# A nanobody against a bacterial ParE-like toxin domain

The binder covers a surface where helices, strands and the N-terminal segment of the target meet. That target is a ParE-like toxin domain-containing protein from a bacterial type II toxin-antitoxin system, and the binder is a 122-residue nanobody. All structures and outcomes here are computed predictions, with no affinity measurements behind them.

Target sequence: MTKVTHVTQTPSFKKAVKKLHKNQKSDLDKAVKELIKNPLLGEPKKGDLAFMRVYKFKMIKQLTLLGYCYEDDAVVLELLTFGSHENFYRDAKKLL

Starting binder: QVQLQESGGGLVQPGGSLRLSCAASGFTIIRAEMYWVRQAPGEGREWVSVINMDGMEMYYADSVKGRFTIARDNVKNTLYLLMDSLKSDDTAVYYCAALVYTPGEYTLKYHWGQGTQVTVSS

Backbone model:
Amino acid sequence: MTKVTHVTQTPSFKKAVKKLHKNQKSDLDKAVKELIKNPLLGEPKKGDLAFMRVYKFKMIKQLTLLGYCYEDDAVVLELLTFGSHENFYRDAKKLL
Amino acid sequence: QVQLQESGGGLVQPGGSLRLSCAASGFTIIRAEMYWVRQAPGEGREWVSVINMDGMEMYYADSVKGRFTIARDNVKNTLYLLMDSLKSDDTAVYYCAALVYTPGEYTLKYHWGQGTQVTVSS
């Protein structure tokens, strides 16, 4: 039985999605579905970014980082942002 | 447009059997976690059985284990509940429900059918 029953998105995540082409959105869908099945897959971060986990996946052969919040045993998965390594951490810091 | 339509309910004697069907449209059931939920008169809704998106894991409430079977037909896009050894306590409206992932929107949402009445009476 799936623990996650609700997914939320930040405005940053929604803006990033609007920039994607169809094939990129398909790869993002695959990543999000994996996190719905197991929200503990992403690496928990430390320090200023301790609020989030990071899941790595390929978007059209490019390594992409997906930042999200998930509390153990919660039913809500919150999608924060995604991007390449440099862009990702710059954008994640803006959520502080 | 997501729609779920239950059928197959009716009046049956104790010890009898019924097969409920839930025809789904507007999504493929392989993208959803599918549920049977019942509501007896004057009671809240009770989860009866669940089949996950992969179709490999099925769960049952203790009250129905060994008597009810959840199944799906991916070709017909239809969920089933096979009910055997029915008891008066099984009398309820049975609802089909789905937790549906929407590609491109990255959302999960519950959808509910209208329900079908099952009455077990001597």

Numbering is sequential along each chain, with no antibody scheme, and all mutations are in the binder. Each variant is made from and compared with the best design so far, initially the starting binder.

## CDR3 on the target's helices and strands

V50M+G104R is predicted to be strongly deleterious. In the starting binder, V50 of CDR2 rests against target M1, and the backbone of G104 in CDR3 hydrogen-bonds to target D29. The variant has no reliable modelled placement. Arginine may disturb a turn that suits glycine, or methionine may crowd the target's N-terminus.

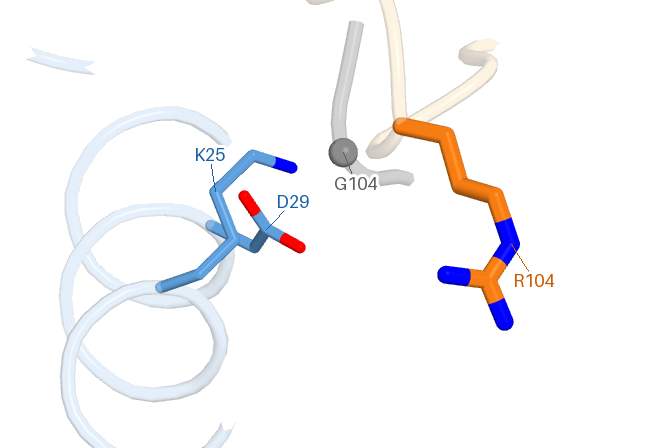
G104R near target K25 and D29, with the old side chain in gray, the new one in orange and target residues in blue. Each close-up shows one of several predicted models, with close polar atoms joined by dashes; a bond that most other predictions lack is treated as absent in the text.

P103K+Y106W gives a large predicted loss. Binder P103 only grazes target D29, whereas Y106 sits among target F13, V17, L28, D29 and V32 and hydrogen-bonds to the K25 backbone. Tryptophan may be too bulky for this mostly hydrophobic pocket, and losing proline may loosen the loop, but the new contacts are uncertain.

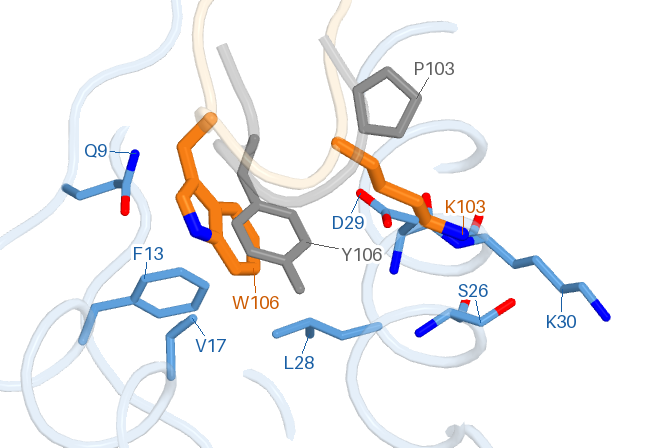
P103K+Y106W laid onto the earlier design's pose, with target Q9, F13, V17, S26, L28, D29 and K30.

With E105L+L108Q, predicted binding is much weaker. Binder E105 bonds to target Q9 through its backbone, which leucine could also do, while L108 lies against target V4, T5, V7 and I36. Polar glutamine plausibly suits that largely nonpolar patch poorly, although no dependable pose emerges and either mutation could contribute.

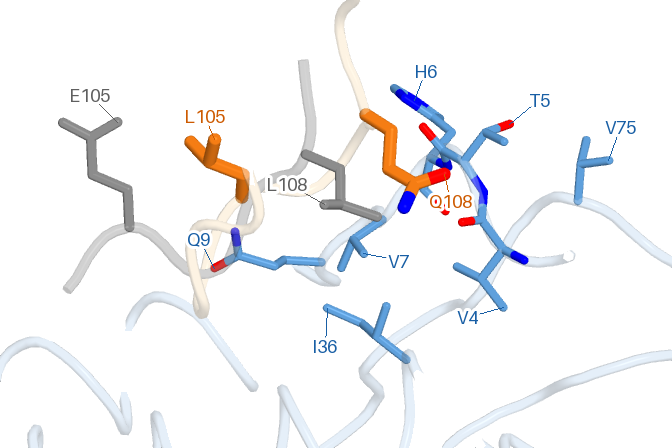
E105L+L108Q superimposed on the earlier pose, with target V4, T5, H6, V7, Q9, I36 and V75.

L108Y alone is expected to hurt substantially. The variant cannot be placed with confidence. The space that leucine fills between the target's N-terminal stretch and I36 probably cannot accept a longer, rigid ring with a polar tip.

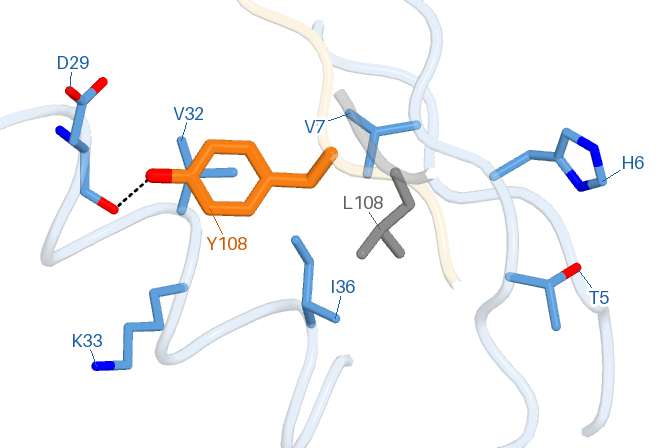
L108Y with target T5, H6, V7, D29, V32, K33 and I36.

Y106L lowers predicted affinity. Leucine is hydrophobic but lacks the flat ring that tyrosine sets against target F13, V17 and L28. It may underfill the pocket, though its position is unresolved.

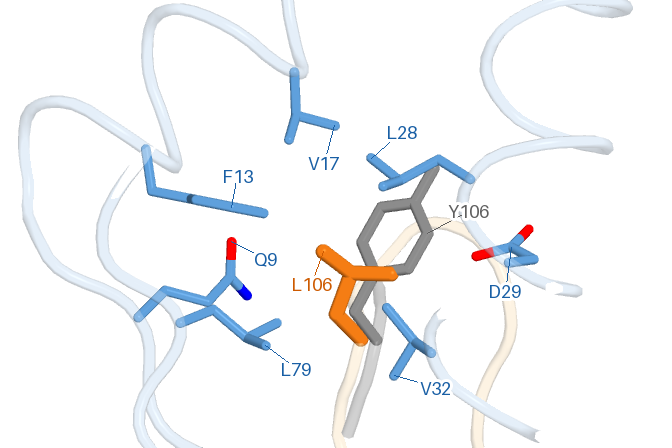
Y106L with target Q9, F13, V17, L28, D29, V32 and L79.

## The target's N-terminus and the helix face around D29

E33I, in CDR1, brings a large predicted loss. The binder's glutamate hydrogen-bonds to target T2, including its backbone. The variant's pose is uncertain, but an isoleucine side chain cannot make these bonds, which likely explains the result.

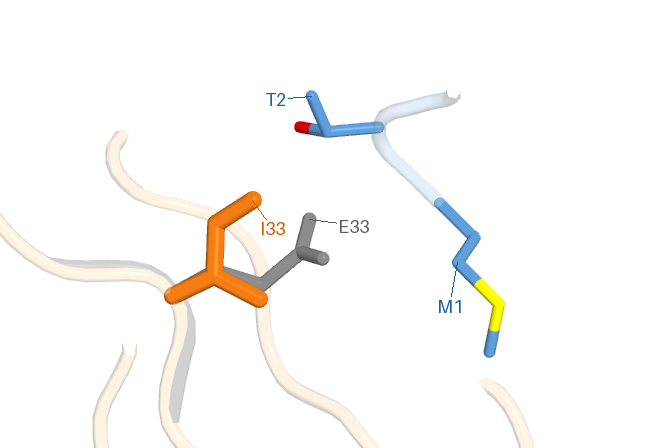
E33I laid onto the earlier pose, with target M1 and T2.

Predicted affinity is much lower with Y101I. This CDR3 tyrosine lies along target D29, V32, K33 and I36 and hydrogen-bonds to D29. No convincing complex is modelled with isoleucine, which lacks the hydroxyl and presumably covers less of the helix.

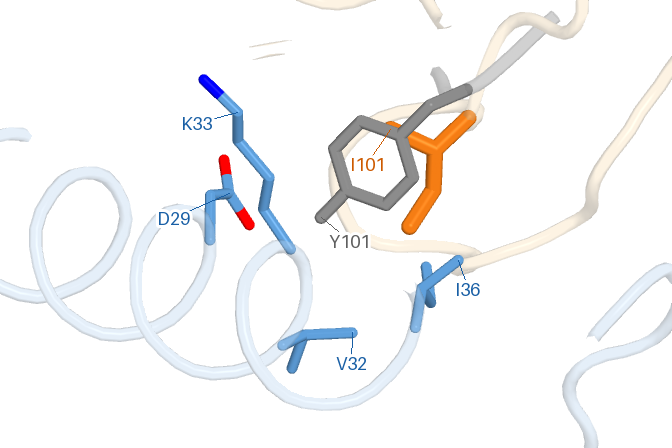
Y101I with target D29, V32, K33 and I36.

E33D+E105R is predicted to be highly deleterious, and its binding geometry is unclear. Aspartate keeps the charge of binder E33 but may fall short of target T2. Arginine reverses the charge at a position whose backbone bonds to target Q9, which could also be costly against this lysine-rich target.

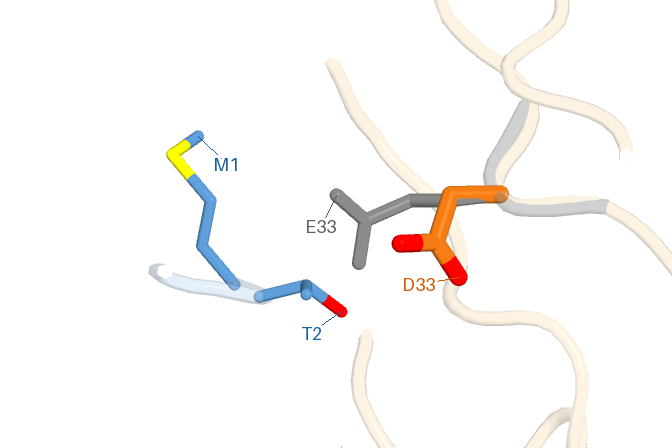
E33D overlaid on the earlier pose, with target M1 and T2.

Y101T+Y106W makes predicted binding far weaker. Threonine removes the ring that spans the target helix from D29 to I36, while tryptophan enlarges the ring beside target F13. Both could spoil the fit, but the model gives no trustworthy contacts to distinguish their effects.

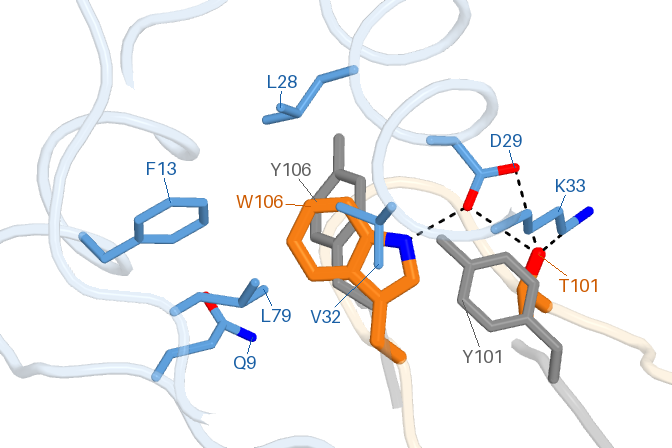
Y101T+Y106W with target Q9, F13, L28, D29, V32, K33 and L79.

E33T+Y106M is expected to hurt greatly. A short, neutral residue replaces the glutamate that reaches target T2, and a flexible chain replaces the ring against target F13 and L28. The pose is undetermined, so lost reach and poorer packing remain inferences.

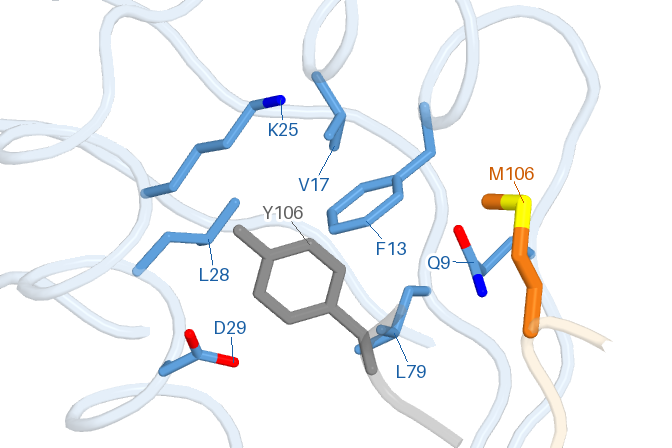
Y106M laid onto the earlier pose, with target Q9, F13, V17, K25, L28, D29 and L79.

## The aromatic contacts of CDR3

M56N+Y106F is predicted to be beneficial. Binder position 56, in CDR2, has no persistent target contact before or after. F106 keeps a ring against target F13, V17, L28 and D29, packs against K25 instead of bonding to its backbone, and loses the V32 contact. Its own backbone gains a hydrogen bond to target Q9. The pocket may prefer a ring without a hydroxyl, although neither mutation is tested alone. Both are carried forward in the best design so far.

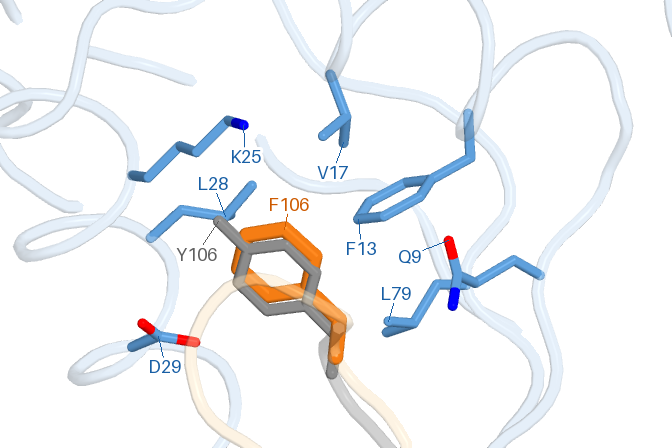
Y106F with target Q9, F13, V17, K25, L28, D29 and L79.

Y101H produces a large predicted loss. Histidine is aromatic and can form hydrogen bonds, yet the variant finds no well-defined pose. Together with the isoleucine and threonine variants, this suggests that tyrosine's length and broad face matter for reaching target D29 while covering V32, K33 and I36.

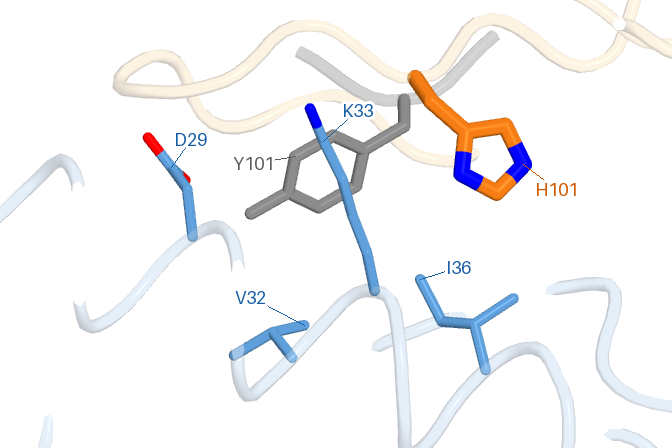
Y101H superimposed on the earlier pose, with target D29, V32, K33 and I36.

With F106I, predicted affinity is far lower. The new contacts cannot be assigned, but branched isoleucine is unlikely to reproduce the ring's packing against target F13, V17 and L28. The leucine, methionine and tryptophan variants are likewise consistent with a preference for a single six-membered ring.

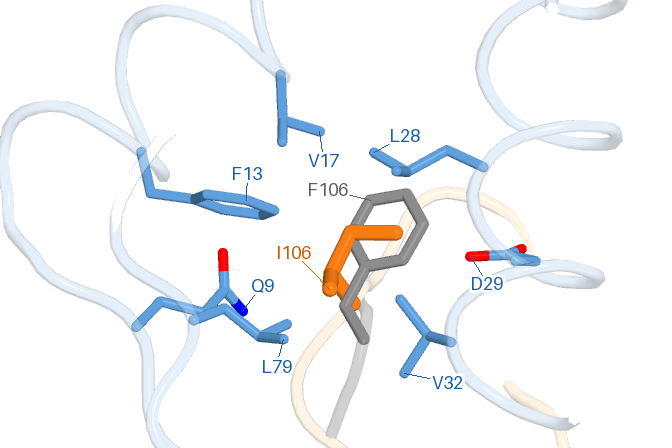
F106I with target Q9, F13, V17, L28, D29, V32 and L79.

F106Y+T107K weakens predicted binding. Tyrosine occupies the same pocket without the backbone bond to target Q9. Binder T107 brushes target V7 and Q9, and lysine brushes only V7. Elsewhere, binder D54 gains a salt bridge to target K37. The restored hydroxyl, the added positive charge or both may outweigh that bridge.

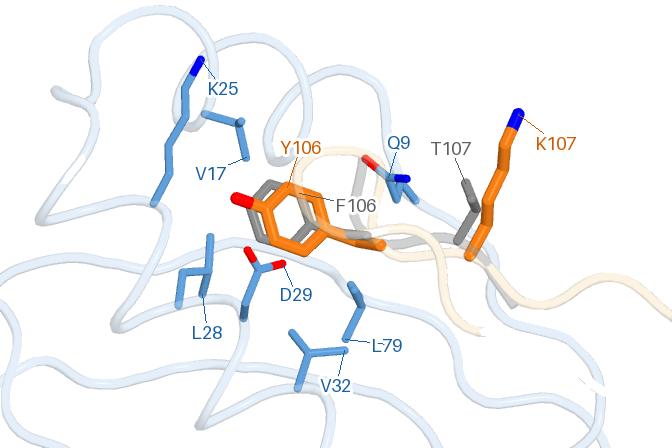
F106Y+T107K with target Q9, V17, K25, L28, D29, V32 and L79.

## CDR1 and CDR2 beside target K33 and K37

R31N gives a large predicted gain. The CDR1 arginine has no lasting target contact, whereas asparagine hydrogen-bonds to target K33. Binder D54 also forms the salt bridge with target K37, while F106 loses its backbone bond to target Q9. A short, neutral amide probably relieves repulsion near these lysines as well as supplying a bond. R31N joins M56N+Y106F in the best design so far.

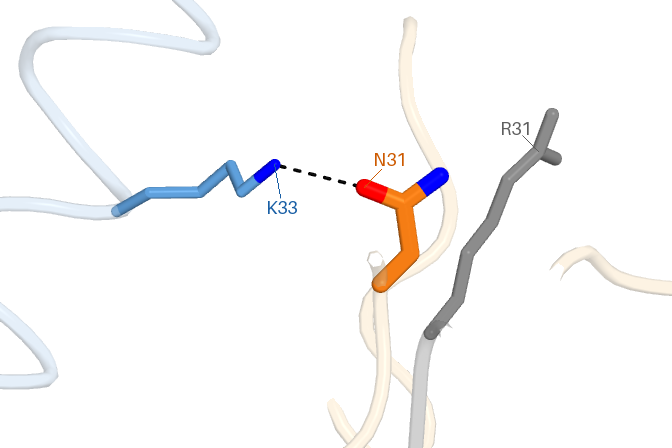
R31N with target K33.

N31Y+D54P makes predicted binding much weaker. Neither new residue holds a target contact, so the hydrogen bond to K33 and the salt bridge to K37 disappear. Binder E33 trades its packing on target T2 and its bond to that backbone for a salt bridge with target K3, and framework W47 leaves target M1. New backbone bonds from binder F106 to target Q9 and from binder L108 to target V7 apparently do not compensate. The lysines' lost partners are a plausible cause, though the share of each mutation is unknown.

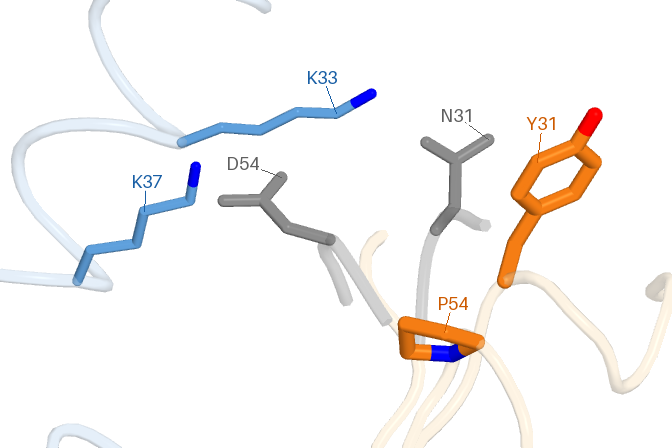
N31Y+D54P with target K33 and K37.

Y35F+M53D is predicted to be strongly deleterious. Binder Y35 and M53 lightly touch target M1 and K33, respectively, and neither replacement keeps a stable contact, even though aspartate could in principle pair with lysine. Binder E33 and Y59 lose their packing on target T2 and M1, while F106 regains its backbone bond to target Q9. A looser hold on the N-terminus may contribute, but the direct contacts hardly explain so large a loss.

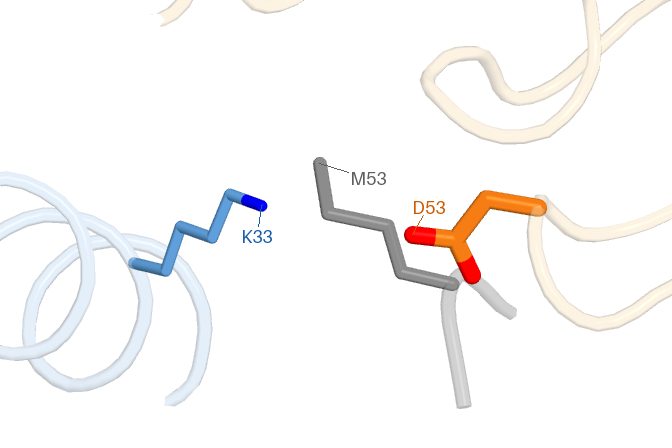
M53D with target K33.

## The whole interface

The best design overall carries R31N+M56N+Y106F. Its predicted binding is much stronger than that of the starting binder, and its interface is modelled with confidence.

Final binder: QVQLQESGGGLVQPGGSLRLSCAASGFTIINAEMYWVRQAPGEGREWVSVINMDGNEMYYADSVKGRFTIARDNVKNTLYLLMDSLKSDDTAVYYCAALVYTPGEFTLKYHWGQGTQVTVSS

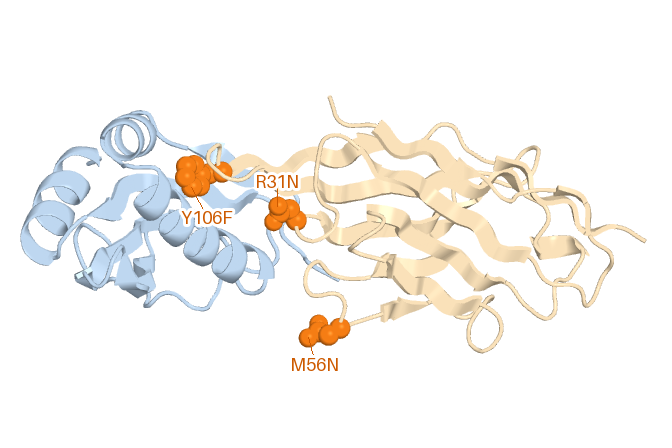
The final complex, with the target in pale blue, the binder in pale orange and the side chains changed by R31N+M56N+Y106F as orange spheres.

The predictions favor a closely fitted CDR3: tyrosine at 101 along the target helix, a six-membered ring at 106 (phenylalanine in the best design) beside target F13, V17 and L28, and leucine at 108 against target V4, T5, V7 and I36. The backbones of binder G104 and E105 add bonds to target D29 and Q9, while binder L99 and Y110 cover target T5.

Around this core, they favor glutamate at binder position 33 to reach target T2, a small neutral hydrogen-bond acceptor at 31 for target K33, and aspartate at 54 for target K37. Binder W47, V50 and Y59 supply packing for target M1. They disfavor aliphatic residues at 106, smaller side chains at 101, tyrosine at 108, isoleucine at 33 and arginine at 31. Tryptophan at 106, glutamine at 108, arginine at 104 and proline at 54 also warrant caution, although each is seen only alongside another mutation.